A lone arginine stood out in a largely helical site otherwise rich in alanine, threonine and valine. The site belonged to the flagellar FliJ protein of a Gemmatimonadaceae bacterium, the target for a 69-residue minibinder with two helices.

Target sequence: MSRFTFRLQRVLELREEAERARSVELAAAEGQASAARDTRAVIAEARDAGQQTLSNASNAGSTVGALQQMQYVLGALDVRLQVADSTIVTADSLVRRAQDELRVAFQAKHALHTLREKQEEAHRAAAQNADRVLMDEIALTRFHNNADTTPTDPERSTNG

Starting binder: MKKKKDKKDVKQLFKAFNYIEDKLDKLEERNKKMAKKGKGDKDDVKVQARENKKTKKVMKKLLDFLKKL

Predicted structure:
Amino acid sequence: MSRFTFRLQRVLELREEAERARSVELAAAEGQASAARDTRAVIAEARDAGQQTLSNASNAGSTVGALQQMQYVLGALDVRLQVADSTIVTADSLVRRAQDELRVAFQAKHALHTLREKQEEAHRAAAQNADRVLMDEIALTRFHNNADTTPTDPERSTNG
Amino acid sequence: MKKKKDKKDVKQLFKAFNYIEDKLDKLEERNKKMAKKGKGDKDDVKVQARENKKTKKVMKKLLDFLKKL
Repeated sequence: MSRFTFRLQRVLELREEAERARSVELAAAEGQASAARDTRAVIAEARDAGQQTLSNASNAGSTVGALQQMQYVLGALDVRLQVADSTIVTADSLVRRAQDELRVAFQAKHALHTLREKQEEAHRAAAQNADRVLMDEIALTRFHNNADTTPTDPERSTNG
Repeated sequence: MKKKKDKKDVKQLFKAFNYIEDKLDKLEERNKKMAKKGKGDKDDVKVQARENKKTKKVMKKLLDFLKKL
């Protein structure tokens, strides 16, 4: 009985390796997006605390000049928030790209897995049919010999 | 009354900023740990550290200004 050999086995192994690499890249991209969101949240807490302080100072009668300088510094903190928002947009774009690349790599690997399964089944079916044909030839030889000899002669079974 | 309320507001902001700085440091340390495990980009860790430093400077500037009130 012949052994099954998949001619594209090395290509399949390369596609499996590519899929693993895309999976690692996706995990890294997801981590960066999570980190970007956590950082933005922390900066937002700082901005909110500063805004509350400004509101309190305004109610307490601080001078116009002091309030204007506080608003200027809070504006710089808002710039830090805008940078954090931009980082999130970039990180989300990389996640979407990594997801699509993983999907493509999975589909490429799966196609070869499916092809190998079909070839393995075809090979197994061919081997089973060859065995069936051999057994049928043995049975026909046994039947022919029984018709020419006494019906009680079991030595006519010829397994190789 | 004003003087007493201003000291309370500055103290509250100082406590908030210390907590926020600690959170930024913890996030930065987490990303360094991930990069050492090969689950992150070392360049991204450097960028995060630089941006966190800029954010901390702005926070310190705001706190220093409020202390002058």

All structures and outcomes here were computer predictions of binding, and none was measured. Each variant was made from the best design so far, called the template, and judged against it. The first template was the starting binder, which could not be placed reliably on the target.

The first variant combined K39A and V45L, and it ranked higher. The binder now took up a defined position, with Leu45 in its second helix resting against target Gln32 and Ala39 in a loop grazing target Ala28. Leucine's extra reach may have helped, as may the removal of a lysine, but the two effects could not be separated. This variant became the template.

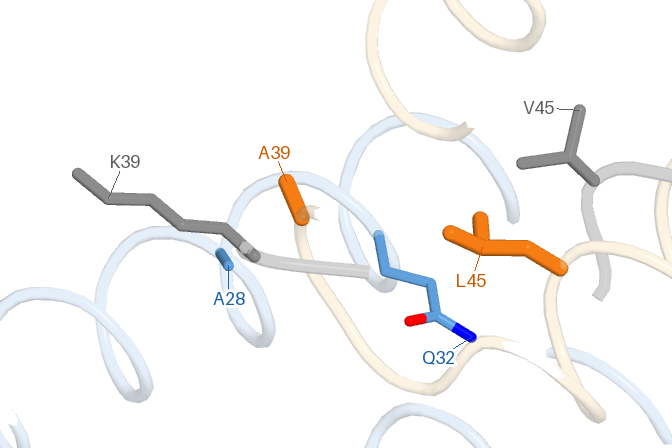
K39A and V45L near target Ala28 and Gln32, with the old binder laid onto the new pose, old side chains in gray, new ones in orange and target residues in blue. In every panel, a dashed line is a polar contact in that particular model; the discussion ignores those that don't recur across predictions.

L27M was expected to reduce affinity and was set aside. From the binder's first helix, Leu27 had lain against target Asp38, Thr39 and Val42, whereas methionine met Ala35 in a shifted pose. Both side chains are hydrophobic, so the branched shape of leucine probably mattered.

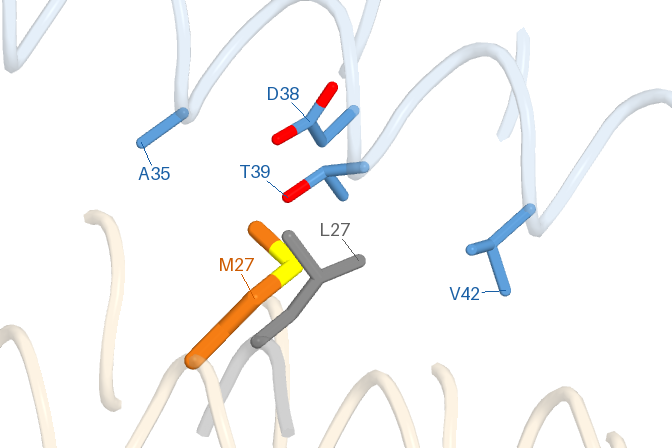
L27M beside target Ala35, Asp38, Thr39 and Val42.

With L24I and F65I together, the modelled interaction got weaker, and the template stayed. Binder residue 24 kept its contact with target Val42. Late in the second helix, residue 65 retained target Gln69 and Met70 while trading Ala66 for Val73. Binder Lys54 also came close to the like charge of target Arg80, a possible cost that could not be traced to either edit.

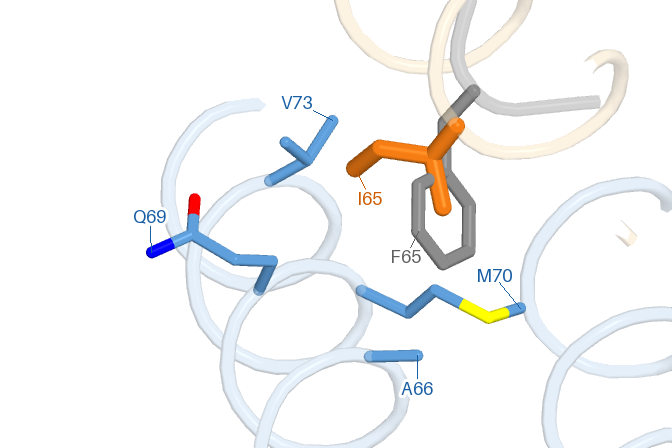
F65I among target Ala66, Gln69, Met70 and Val73.

K54E left the ranking about where it was and was not adopted. Lys54, on the binder's second helix, had leaned on target Arg80, and glutamate scarcely reached it. An opposite charge might be expected to attract arginine, but no salt bridge appeared.

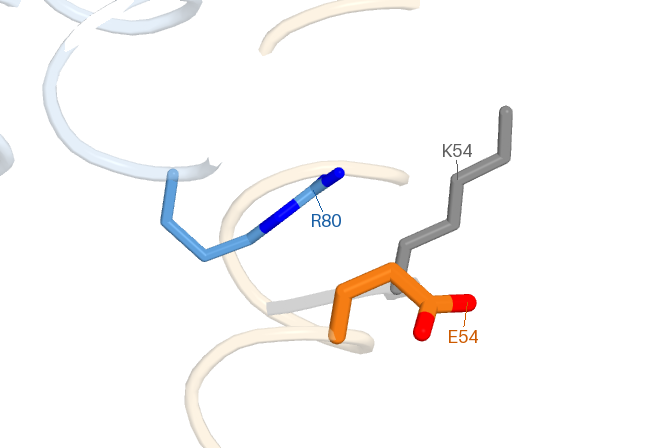
K54E next to target Arg80.

The I20V variant underperformed in silico and was dropped. Ile20 in the binder's first helix had covered target Glu45 and Ala46. Valine, one carbon smaller, met Val42 instead, and the pose moved, suggesting that the longer side chain helped hold the helices in register.

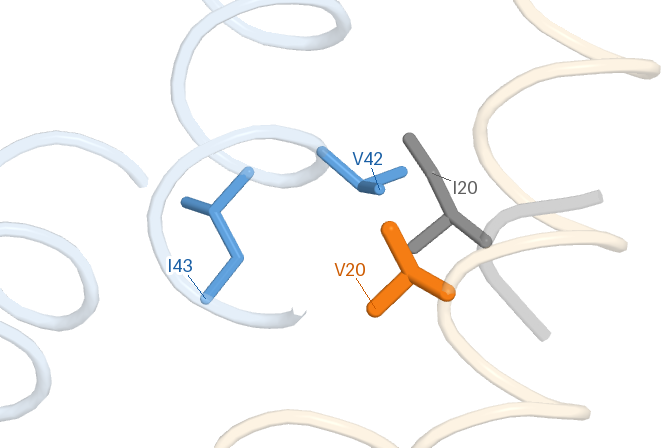
I20V near target Val42 and Ile43, with the old binder laid onto the new pose.

E51K paired with T55Y ranked far lower. In the template's second helix, Glu51 formed a salt bridge with target Arg80 and touched Val83, while Thr55 sat against target Ile43. The variant had no dependable pose and was discarded. A positive charge facing arginine and a large ring in a threonine's space were both plausible causes.

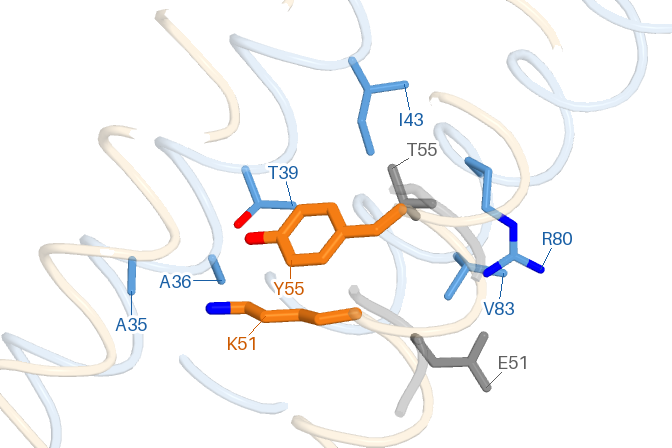
T55Y and E51K laid onto the earlier pose, with target Ala35, Ala36, Thr39, Ile43, Arg80 and Val83.

D44E paired with F65I ranked far higher. Early in the binder's second helix, Asp44 had touched target Leu94, and the longer glutamate reached Thr90 as well. Binder Ile65 again exchanged target Ala66 for Val73, and binder Gln48 gained a hydrogen bond to the backbone of target Gln32. The added reach at position 44 was an appealing explanation, although neither edit was tested alone. Both entered the template.

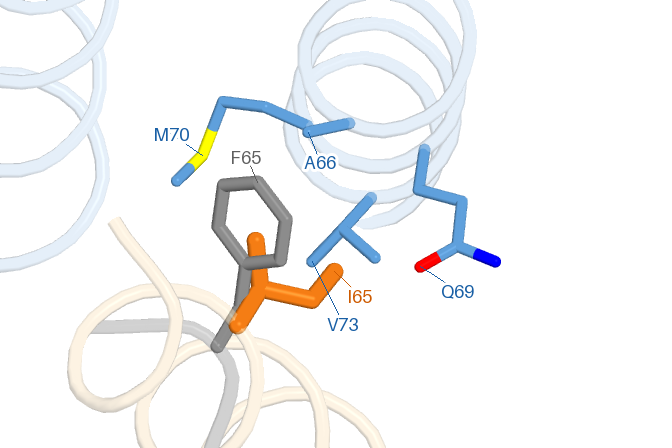
F65I with target Ala66, Gln69, Met70 and Val73.

E51N was expected to enhance affinity and was carried forward. Binder residue 51 gave up its salt bridge, but asparagine hydrogen-bonded to both the side chain and the backbone of target Arg80, nestled against that residue and kept the Val83 contact. An amide can both donate and accept hydrogen bonds, which may have suited this spot better than charge. Elsewhere, binder Glu44 gained target Thr87 and binder Val58 gained target Val73. The binder lost Met34's contact with target Ala28, along with the hydrogen bonds from its Gln48 and Thr55 to target Gln32 and Arg80, respectively.

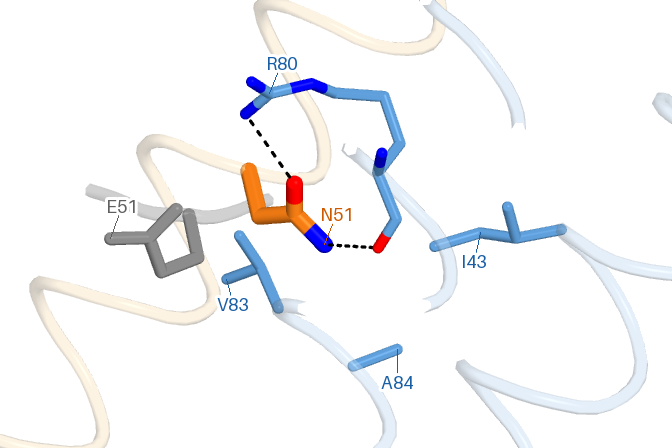
E51N amid target Ile43, Arg80, Val83 and Ala84.

K4G made no appreciable difference to the ranking, so the template stood. Neither lysine nor glycine at this loop position near the binder's amino terminus held a lasting contact with the target.

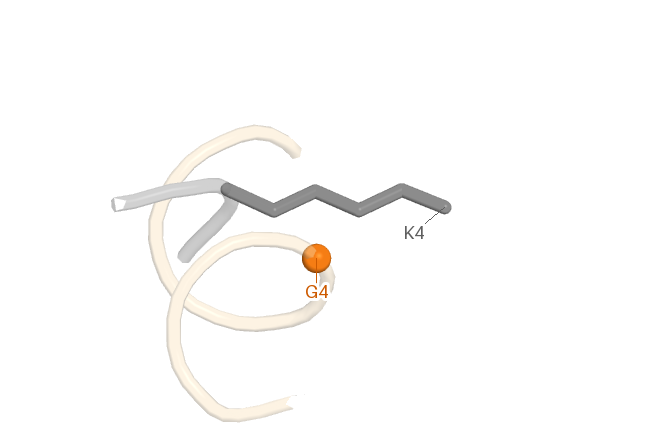
K4G, with no target residue near enough to be drawn.

A variant bearing E44T and L62I ranked level with the template and was not kept. Binder residue 44 moved from target Thr87 and Thr90 to Gln32. Farther along the second helix, Ile62 added target Leu77 to the Met70 and Val73 that leucine had touched. Binder Leu66 gained target Met70, while binder Val58 lost target Val73, and these gains and losses may have cancelled.

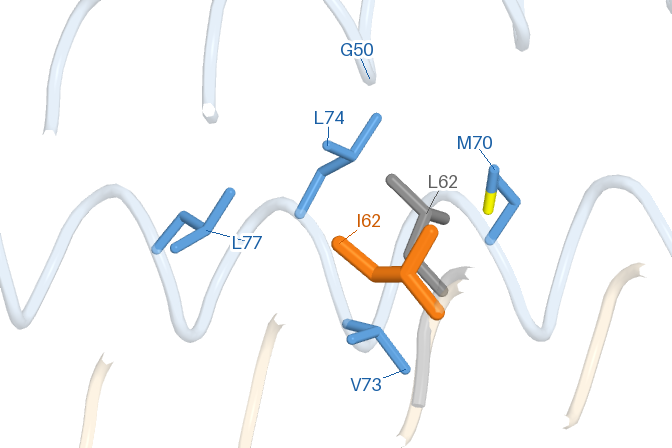
L62I facing target Gly50, Met70, Val73, Leu74 and Leu77.

After K23D and N51L, the modelled interaction became far weaker, and no reliable pose remained. Lys23 in the binder's first helix had rested on target Val42 and formed a salt bridge with target Glu45, where aspartate would offer a like charge. Leucine at binder position 51 could not reproduce asparagine's side-chain hydrogen bonds to target Arg80. Either loss might have sufficed, and neither edit was retained.

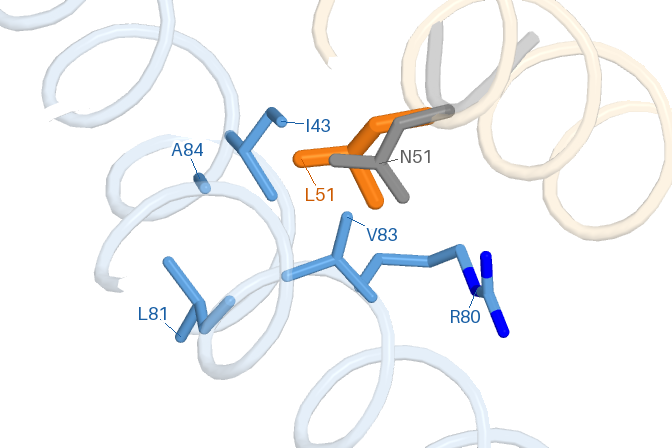
N51L laid onto the earlier pose, near target Ile43, Arg80, Leu81, Val83 and Ala84.

The combination of D9F and N51A ranked far worse and was also discarded. Binder Asp9, in the first helix, had only brushed target Asn56, whereas binder Asn51 had engaged target Arg80 and Val83. Once again the binder could not be placed with confidence. Loss of the amide was the common thread with the preceding variant, though harm from the new phenylalanine could not be excluded.

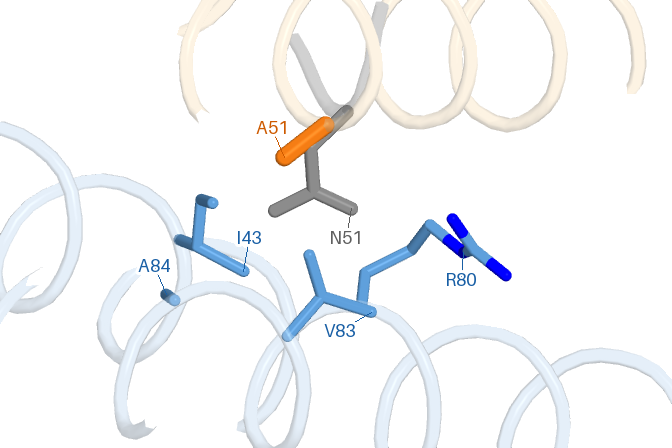
N51A laid onto the earlier pose, near target Ile43, Arg80, Val83 and Ala84.

Q48F with K61I underperformed by a wide margin in silico, leaving the template unchanged. In the binder's second helix, Gln48 had lightly touched target Ala35, Ala36, Thr39 and Thr87, and phenylalanine pressed more fully against the first three. Binder residue 61 stayed on target Val73. Binder Leu66 gained target Met70, and binder Glu44 lost target Thr87. These modest contact changes did not explain so large a fall.

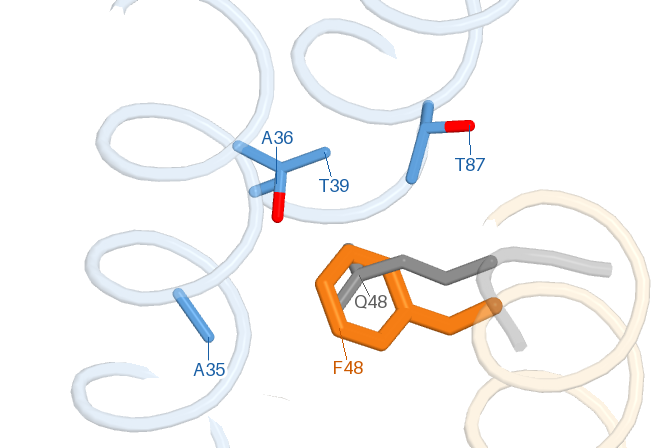
Q48F beside target Ala35, Ala36, Thr39 and Thr87.

Predicted affinity held about steady with A39W and I65F, which were not taken up. Despite its size, tryptophan in the binder's loop only skimmed target Ala28, as alanine had. Binder Phe65 met the same target residues as isoleucine: Gln69, Met70 and Val73. Binder Leu69 gained target Asn56, while binder Glu44 and Val58 lost target Thr87 and Ala76, respectively. Position 65 seemed able to accommodate either hydrophobic shape.

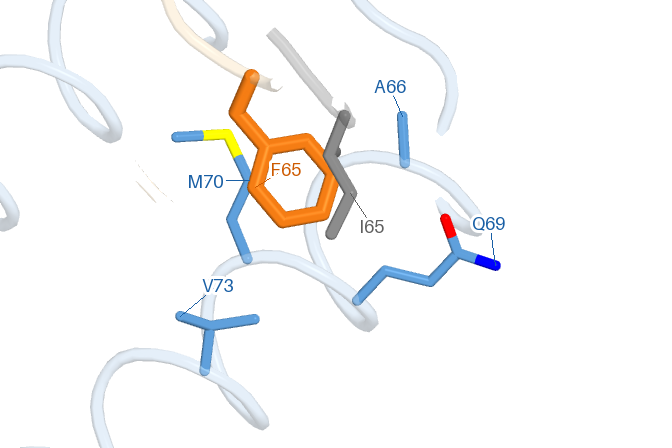
I65F among target Ala66, Gln69, Met70 and Val73.

L62M ranked about the same, and leucine stayed in the template. Methionine at this binder position kept target Val73 and exchanged Met70 for Gly50 and Leu74. This nonpolar patch apparently allowed more than one packing arrangement.

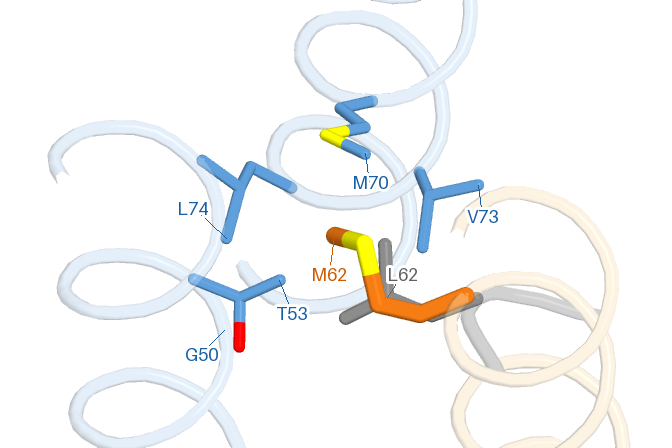
L62M with target Gly50, Thr53, Met70, Val73 and Leu74.

Together, K5M and N52V outperformed the template in silico and replaced it. Binder Lys5 had made no persistent contact, but methionine reached from the amino-terminal loop onto target Asn56 and Ala57. In the second helix, binder Asn52 had grazed target Thr39 and Ile43, and valine grazed only Thr39. Binder Leu69 gained target Met70, while binder Leu13, Met34 and Val58 lost target Ala49, Gln32 and Val73, respectively. The new loop contact was a plausible source of the gain, but a contribution from valine remained possible.

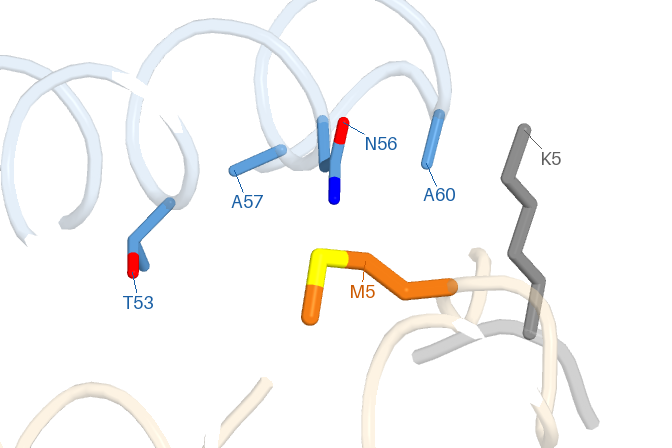
K5M near target Thr53, Asn56, Ala57 and Ala60.

L24W was expected to reduce affinity greatly and was rejected. Binder Leu24 had sat on target Val42, whereas tryptophan lay on Thr39 and Ile43 in an altered pose. Binder Phe17 moved from target Ala49 to Val73, and binder Met5 and Leu13 lost target Asn56 and Gln52, respectively. The bulky ring probably could not fit without displacing the first helix.

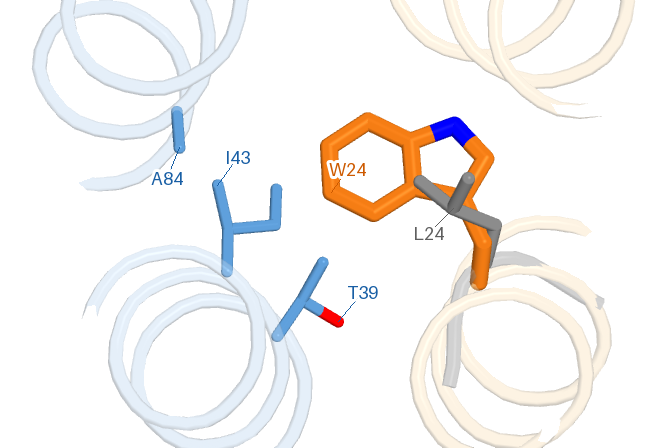
L24W near target Thr39, Ile43 and Ala84, with the old binder laid onto the new pose.

The variant with L27R and M34Y ranked lower and was not kept. Arginine made only glancing contact with target Asp38 and Thr39, where binder Leu27 had fitted against both and against Val42. Later in the first helix, Tyr34 settled on target Gly31, replacing methionine's light contacts with Gly31, Gln32 and Ala35. Binder Val58 regained target Val73, but binder Arg30 and Glu44 lost target Ala35 and Gln32, respectively. As with L27M, lost leucine packing was a likely cost, though here it was not isolated.

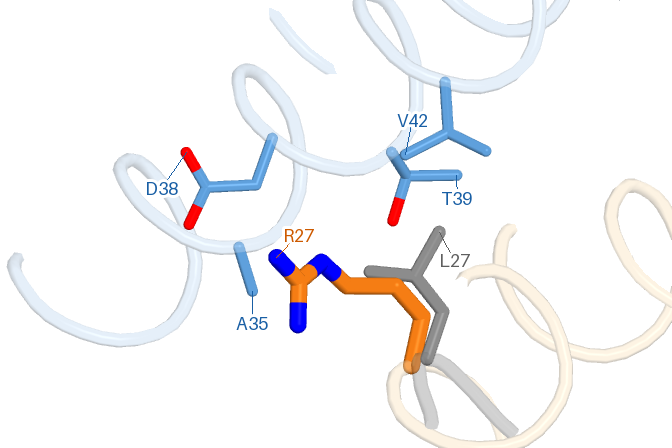
L27R beside target Ala35, Asp38, Thr39 and Val42.

The best design overall carried K5M, K39A, D44E, V45L, E51N, N52V and F65I. It ranked far higher than the starting binder, and its interface was predicted with confidence.

Final binder: MKKKMDKKDVKQLFKAFNYIEDKLDKLEERNKKMAKKGAGDKDELKVQARNVKKTKKVMKKLLDILKKL

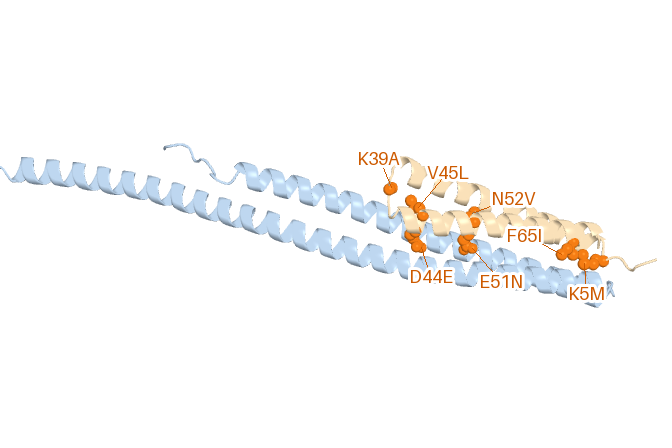
The final complex, with the target in pale blue, the binder in pale orange and side chains that differ from the start as orange spheres.

Along the binder's first helix, the predictions favored medium-sized, branched hydrophobic side chains: Ile20, Leu24 and Leu27, facing the target from Asp38 to Ala46. Single edits that made one of these smaller, much bulkier or unbranched shifted the pose and ranked lower. Salt bridges flanked this strip, from binder Lys23 to target Glu45 and from binder Arg30 to target Asp38, although neither was tested alone.

On the second helix, the clearest predicted preference was for Asn51, a small amide that hydrogen-bonded to target Arg80. Glutamate served less well, and every variant with lysine, leucine or alanine there lost its pose, always alongside another edit. The favored design also set binder Glu44 against target Gln32, Thr87 and Thr90, binder Leu45 against target Gln32, and the binder's loop residue Met5 against target Asn56 and Ala57, each introduced in a pair of edits. Binder positions 62 and 65 appeared to accept several nonpolar shapes around target Met70 and Val73. The predictions argued against tryptophan at binder position 24 and, less certainly, against aromatic rings at 48 and 55. Overall, they favored close aliphatic packing along the target's helices and a compact hydrogen-bonding partner for the site's arginine.